Designing a minibinder against GrpE

The target is protein GrpE from an Acidobacteriota bacterium.

Target sequence: MEKDAIEKVESPECLEASDTPEPTPSELERLEQELEATRDQLLRTLADFENYRRRIEKEAESIGQAGKRDLLLGLLDVMDSFDQASHLTAEEAEASQGLQAIHRQLLNLLESHGVKPFHSLGEKFDPQLHEAVDTVEAEEVGVEPGTIVQEYQKGYRWDGRVLRPARVQVAR

Starting binder sequence: QEIYDVELSLMREKDGLPLFFSFTFELTEEELEDFERFLERYREENPESDEDDPMRMTLRARRRQQ

Here is the predicted structure of the unmutated complex.
């Protein structure tokens, strides 16, 4: 039976109502759920952005390392010219005294970036370190087969890995 | 005995991407002149290849203020 609103006297202890309507319990719960969903969506978006940023940074690092390798290889060609100059005669050696100092400074700077030459002459040929561009009969040069008898181009390591193999002549 | 702050820059543009690396060091005036002559000789003996993206070397020097 529907109750008629015919003036039913309610208890006098009725609380004073607010001047503004308050949200119902179900409306408050719905708003809280929407806030939580929005917050969760924000957190997911931030995580997606961080994952994307990480991927881009890794790809950029890989591209940057390849570029640095290419530039270092170009510098090693210049270092080869310094190596040739270091074998000059006495009169040219005096005229290039400053050149030897620069050569030493460049080697030190390369080392500070983890780039170091390695010794090849007189060592045993290793395909991981050396590129044999020529051979000579071991009996003709008086060494054991597999010995490096000449270095045409110096090899370098970068952070312990081979940056450029040495180009050598191997006794066979 | 004048000291120069010297920057050697290596540059290559590959596929539209500029690649740059530089070294800095100190040279006396005599050493700087020797280095400039060496680089000039190097360029004469090693002209640019037919490659699309040759590596360039530039030298910048500034007298140290002292």
């Amino acid at each position: 039976m529907e109750k008629d609103a015919i003036e039913k006297v309610e208890s006098p202890e009725c609380l004073e109502a607010s001047d503004t309507p308050e949200p119902t319990p179900s409306e408050l719960e719905r708003l809280e759920q929407e806030l939580e969903a929005t917050r969760d969506q924000l957190l997911r978006t931030l995580a997606d952005f961080e994952n994307y940023r990480r991927r881009i940074e890794k790809e950029a690092e890989s591209i940057g390392q390849a570029g640095k390798r290419d530039l270092l290889l170009g510098l090693l060609d210049v270092m080869d010219s310094f190596d040739q100059a270091s074998h000059l005669t006495a009169e040219e050696a005096e005229a290039s005294q400053g050149l030897q100092a620069i050569h030493r400074q460049l080697l030190n700077l390369l080392e500070s970036h983890g780039v170091k030459p390695f010794h090849s002459l007189g060592e045993k040929f290793d395909p991981q370190l050396h590129e044999a561009v020529d051979t000579v009969e071991a009996e003709e040069v008086g060494v054991e087969p597999g010995t490096i008898v000449q270095e045409y181009q110096k090899g370098y390591r970068w952070d312990g890995r081979v940056l450029r193999p040495a180009r050598v002549q191997v006794a066979r | 005995q004048e000291i120069y702050d010297v920057e050697l820059s290596l540059m290559r543009e590959k596929d539209g991407l500029p690649l740059f690396f530089s070294f800095t060091f100190e040279l006396t005036e005599e050493e700087l002149e020797d280095f400039e002559r060496f680089l000039e000789r190097y360029r004469e003996e090693n002209p640019e290849s037919d490659e699309d993206d040759p590596m360039r070397m530039t030298l910048r020097a500034r007298r140290r203020q002292q």

All structures and binding effects described here come from computer prediction, not from experiments.

Q: With the starting binder as our working design, is L10Y/F21A predicted to weaken binding?

A: Yes, it is. On neighboring binder strands, L10 touches target L71 and L75, while F21 meets target K68, L72 and H113. The mutant cannot be placed reliably on the target. Tyrosine may crowd one site or alanine leave the other empty.

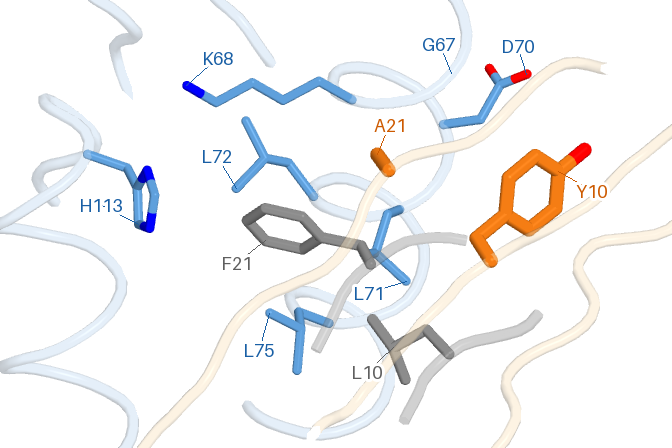
L10Y/F21A near target K68, L71, L72, L75 and H113, with old side chains gray, new ones orange and target residues blue. Here and below, any dashes link polar atoms that lie close in one sampled model; the discussion ignores those that don't recur across predictions.

Q: Does F38L cost us anything in predicted binding?

A: Yes, a great deal. From the binder's first helix, F38 rests against target V78, S81, F82 and L99. Leucine yields no dependable complex, suggesting that hydrophobicity alone cannot replace the broad, flat ring.

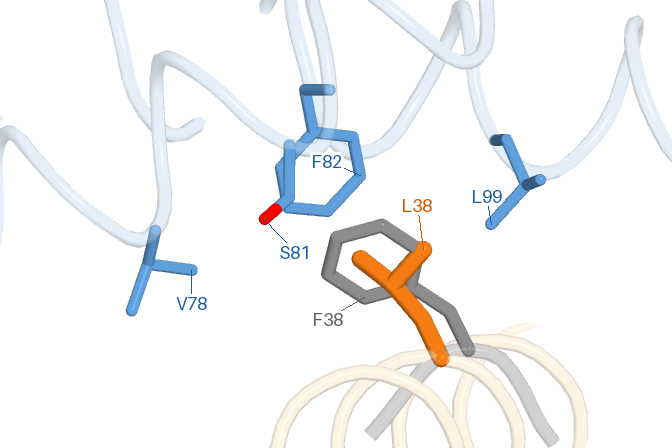
F38L beside target V78, S81, F82 and L99.

Q: Is predicted binding lower or higher after L17I/M55D?

A: Much lower. Binder L17, on the second strand, touches target I63, and the loop residue M55 lies against target L71 and G74. The mutant's placement is uncertain. Aspartate plausibly suits that nonpolar surface poorly, though isoleucine's branching could also matter.

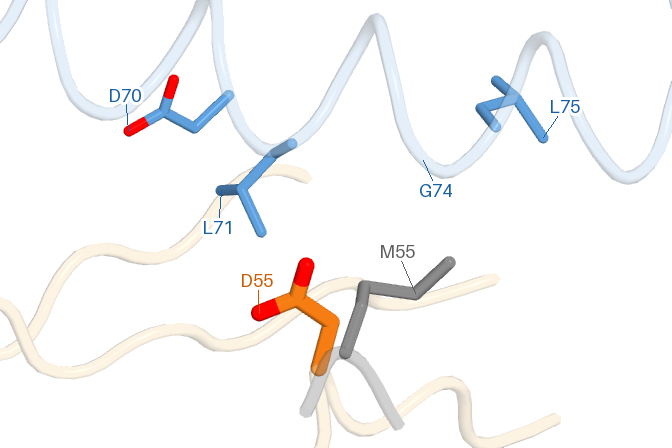
M55D near target D70, L71, G74 and L75.

Q: What would you expect F35V/F38Y to do to binding?

A: Probably weaken it greatly. Binder F35, a helical turn from F38, contacts target F82 and I102. No reliable arrangement emerges for the mutant. Valine shortens the reach at 35 and tyrosine brings a hydroxyl into hydrophobic surroundings at 38, so either could be responsible.

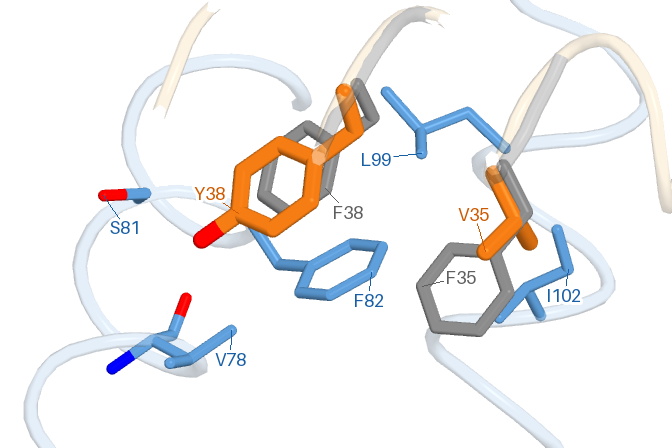
F35V/F38Y laid onto the working design's pose, near target V78, F82, L99 and I102.

Q: Does F38Q hurt or help modelled binding?

A: It hurts, and the binder's position becomes uncertain. A polar amide is presumably a poor partner for target V78, F82 and L99. Why it suffers less than the greasier leucine is unexplained.

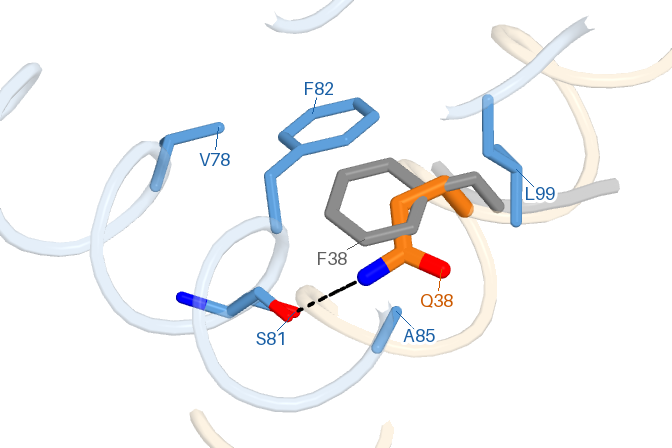
F38Q among target V78, S81, F82 and L99.

Q: Is F38W expected to weaken binding?

A: Yes, it is, again without a trustworthy complex. Tryptophan is aromatic but larger, so the site beside target F82 and L99 seems to select for phenylalanine's particular size and shape.

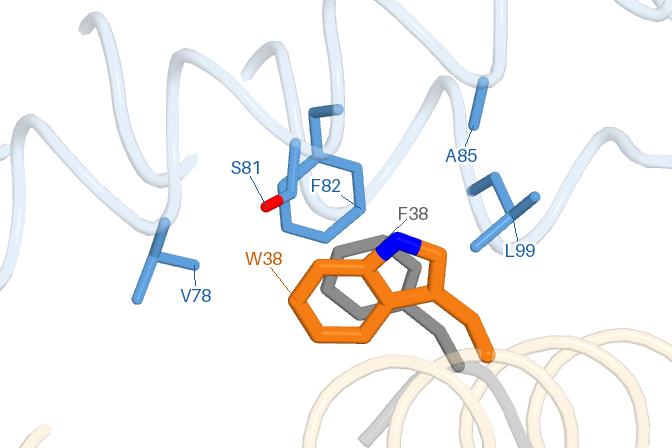
F38W next to target V78, F82, A85 and L99.

Q: Is there a predicted binding cost to F23V/F38K?

A: Yes, a heavy one. Binder F23, on the second strand, covers target L75, L109, L110 and H113. Valine offers less surface there, while lysine brings charge to the hydrophobic site at 38. The mutant has no dependable placement, and the blame cannot be divided.

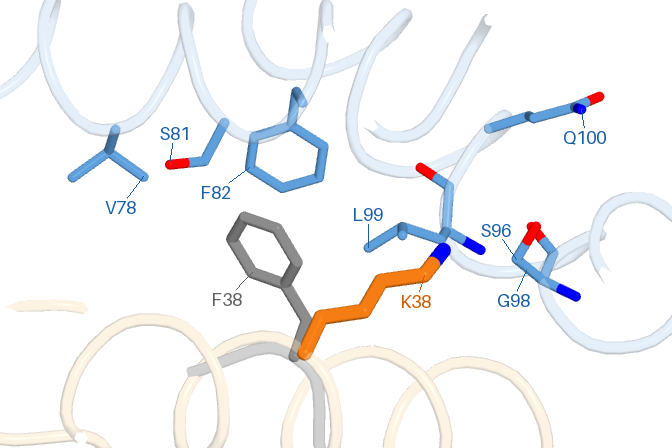
F38K laid onto the working design's pose, near target V78, S81, F82 and L99.

Q: After F23L/Y42L, is computed binding lower or higher?

A: Neither; it is essentially the same. Binder L23 keeps only target L109 from the old ring's partners. In the first helix, Y42 touches target V78 and S81, whereas L42 reaches just S81. Binder F38 also loses V78. These contacts evidently may be dispensable, and we keep the working design.

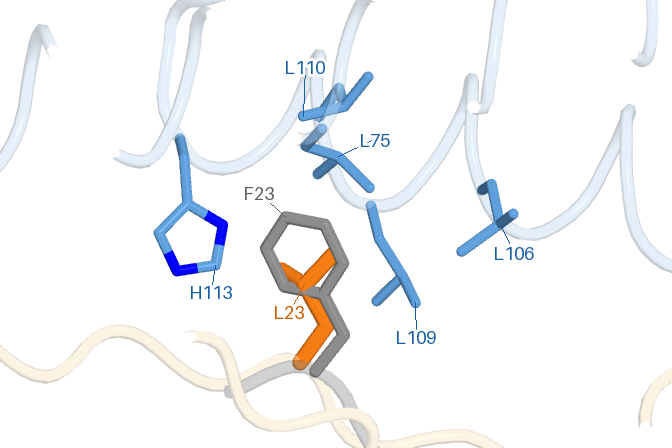
F23L near target L75, L109, L110 and H113.

Q: What effect on binding would you expect from L10D/F25N?

A: Probably a severe weakening. Binder L10 meets target L71 and L75, and F25, on the second strand, meets target Q105, L106 and L109. The mutant finds no convincing position. Both replacements favor water, making them unlikely partners for these leucines.

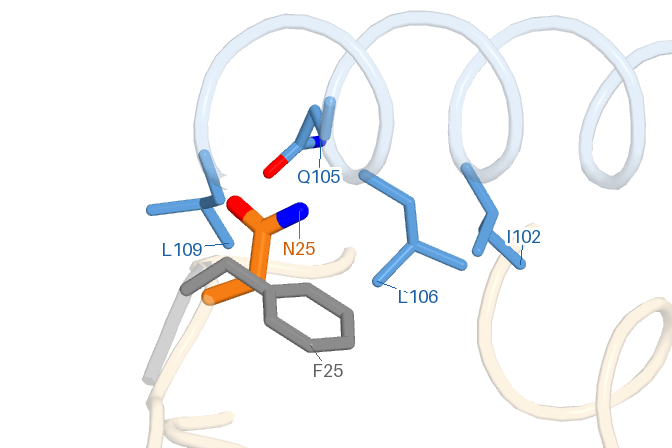
F25N laid onto the working design's pose, beside target Q105, L106 and L109.

Q: Would F35H hurt or help predicted binding?

A: It hurts badly, leaving the complex uncertain. Histidine keeps a ring but is smaller and more polar, so it probably fits target F82 and I102 less well than phenylalanine does.

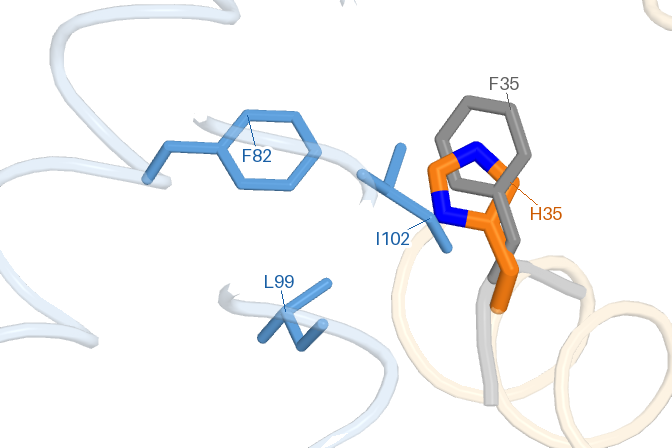
F35H laid onto the working design's pose, near target F82, L99 and I102.

Q: Does L10M/D34V weaken modelled binding?

A: No, it strengthens it greatly. Binder M10 retains leucine's contacts with target L71 and L75. In the first helix, D34 only grazes target G98 and L99, whereas V34 nestles against L99 and I102. Binder F38 loses target V78. Replacing a charge with a hydrophobic group at 34 is an appealing explanation, but neither mutation is tested alone. Both enter the working design.

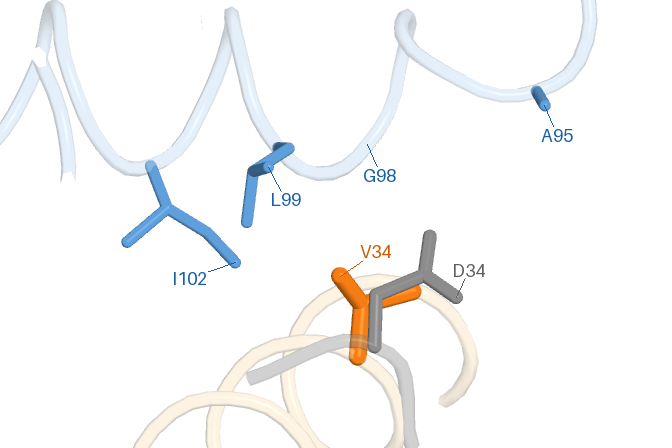
D34V beside target G98, L99 and I102.

Q: Do we lose any predicted binding with P18E/F38I?

A: Yes, a lot, and no reliable complex forms in the prediction. Binder P18, on the second strand, has no consistent target contact, while F38 now touches target S81, F82 and L99. Isoleucine probably fills that site poorly, although losing proline could also alter the binder's backbone.

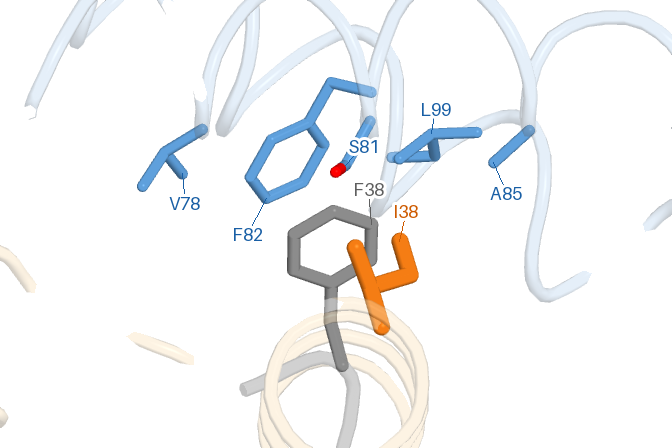
F38I near target S81, F82 and L99.

Q: Does predicted binding come out lower or higher with F21L?

A: Neither; it stays about level. Binder F21 now contacts target K68, L71, L72 and H113, and leucine keeps all but H113. Binder F23 also loses target L110. A sizeable nonpolar side chain seems sufficient at 21, but with no gain, F21 stays.

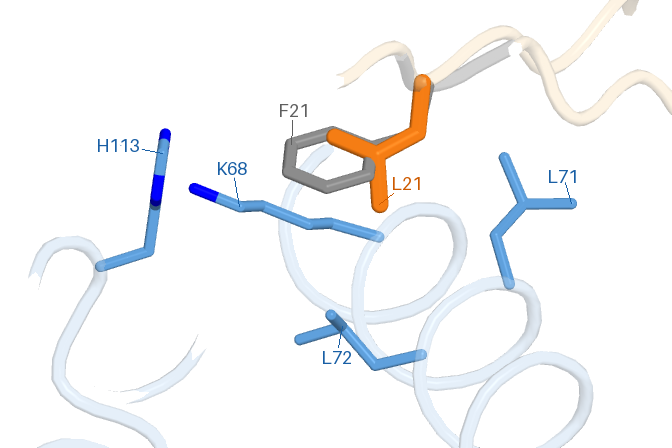
F21L among target K68, L71, L72 and H113.

Q: What, if anything, should we expect F25L to do to binding?

A: Probably strengthen it. In the working design, binder F25 touches target L106 and L109. Leucine holds both and adds Q105. It may fit that helix surface more snugly, though the starting F25 also reached Q105, so contacts are only a partial explanation. F25L joins the working design.

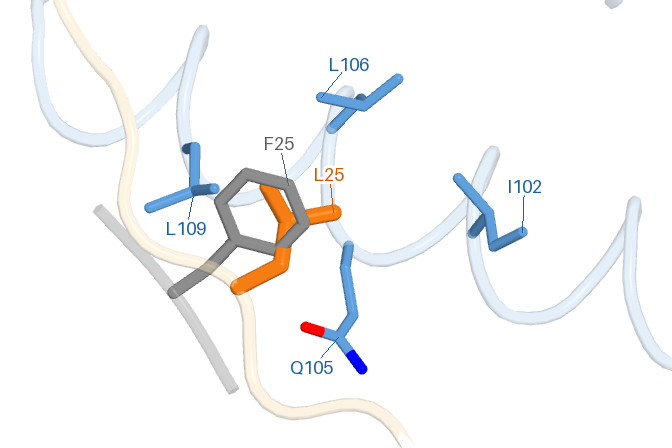
F25L beside target Q105, L106 and L109.

Q: Is V34D/F38I predicted to hurt or help binding?

A: It hurts greatly, and the binder cannot be positioned reliably. Aspartate returns a charge where V34 meets target L99 and I102, and isoleucine removes the ring beside target F82. Since both change together, this does not isolate valine's contribution.

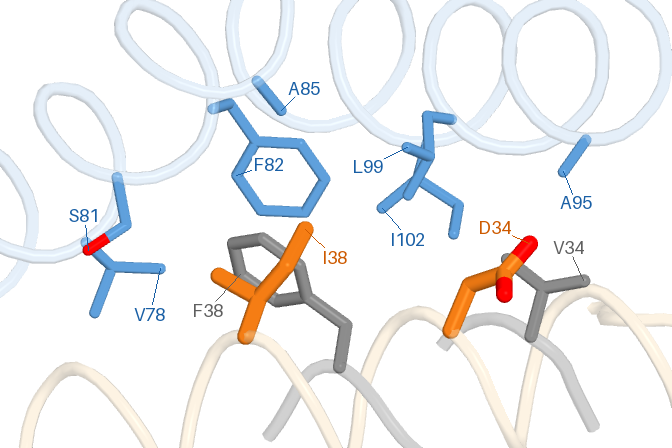
V34D/F38I near target S81, F82, L99 and I102.

Q: Does L19Y/M55Q weaken computed binding?

A: Yes, sharply. Binder L19, on the second strand, lies against target G67 and L71, and M55 against target L71 and G74. The mutant's arrangement is uncertain. Glycines let a partner approach the helix closely, so bulky tyrosine or polar glutamine may spoil a close nonpolar fit.

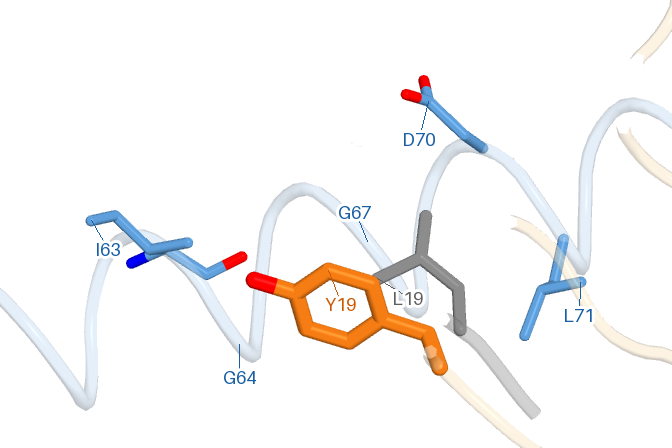
L19Y near target I63, G67 and L71.

Q: Does F35W carry a cost in predicted binding?

A: Yes, a large one. Tryptophan keeps target F82 and I102 and adds L106. Binder F23 also gains L106 but loses target L110 and H113, while binder F21 loses target K68. The larger ring may shift the binder's strands. Together with histidine, this suggests that position 35 needs both a nonpolar ring and a close size match.

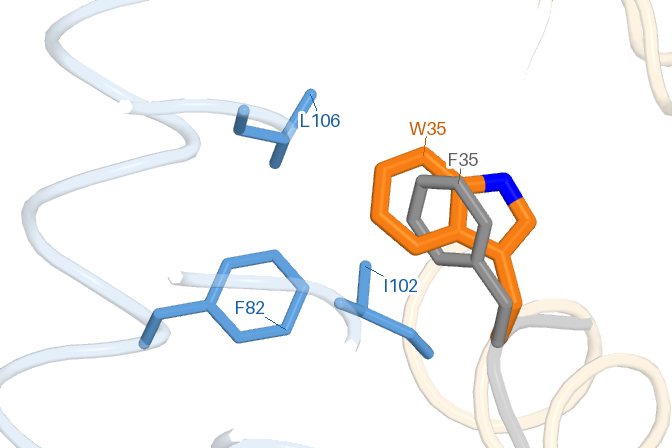
F35W beside target F82, I102 and L106.

Q: Is modelled binding lower or higher following F38T/M57Y?

A: Far lower. Binder T38 keeps target F82 but loses S81 and L99. On the third strand, Y57 retains methionine's contact with target V78 and adds a hydrogen bond to the backbone of target G74. Elsewhere, binder M10 gains target G74, and binder F23 gains L106 but loses L110. Binder F21 loses target K68, and binder R12 loses its salt bridge to target D70. The small threonine is a likely culprit, though tyrosine may contribute.

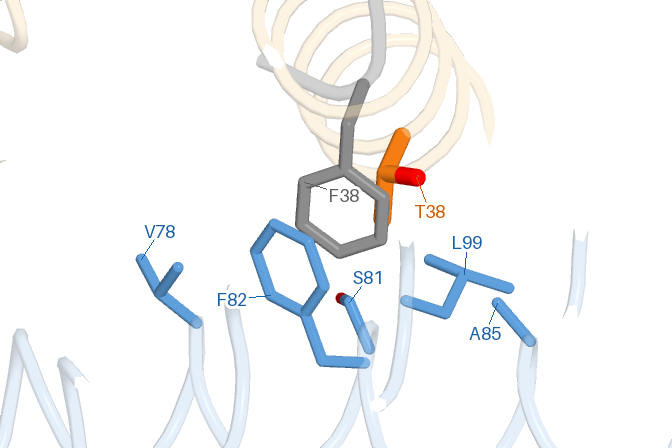
F38T near target S81, F82 and L99.

The best design overall carries L10M/F25L/D34V. It has a confidently modelled interface and is predicted to bind far better than the starting binder.

Final binder sequence: QEIYDVELSMMREKDGLPLFFSFTLELTEEELEVFERFLERYREENPESDEDDPMRMTLRARRRQQ

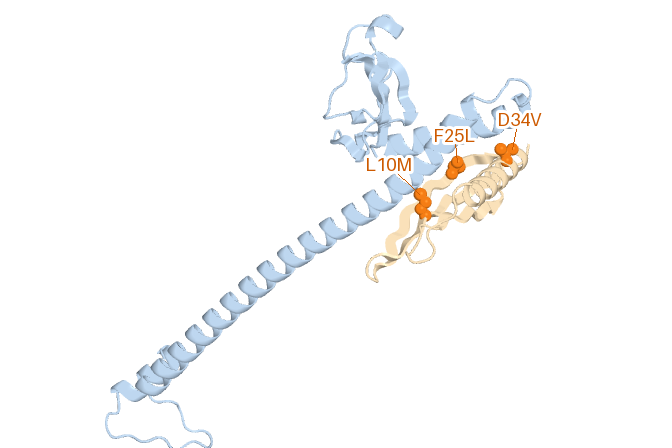
The final complex, with the target pale blue, the binder pale orange and side chains that differ from the start as orange spheres.

The predictions favor a binder that covers GrpE's hydrophobic helical surface with well-fitted nonpolar side chains. In the binder's helix, they favor phenylalanine at 35 and 38, against target F82 and its neighbors L99 and I102. Every mutant replacing either ring fares worse. Valine at 34 extends this patch, with its benefit seen only alongside methionine at 10, near target L75.

Along the binder's second strand, the predictions prefer leucine to phenylalanine at 25, facing target L106 and L109. They accept either at 21, and tolerate leucines at 23 and 42 together. Binder L19, M55 and M57 supply further nonpolar cover, while binder R12 pairs with target D70 and the backbone of binder E26 hydrogen-bonds to target Q105.

The predictions argue against polar or charged groups on the hydrophobic patches, and against enlarging or shrinking the rings at 35 and 38. An added contact or hydrogen bond is not enough if the surrounding fit suffers.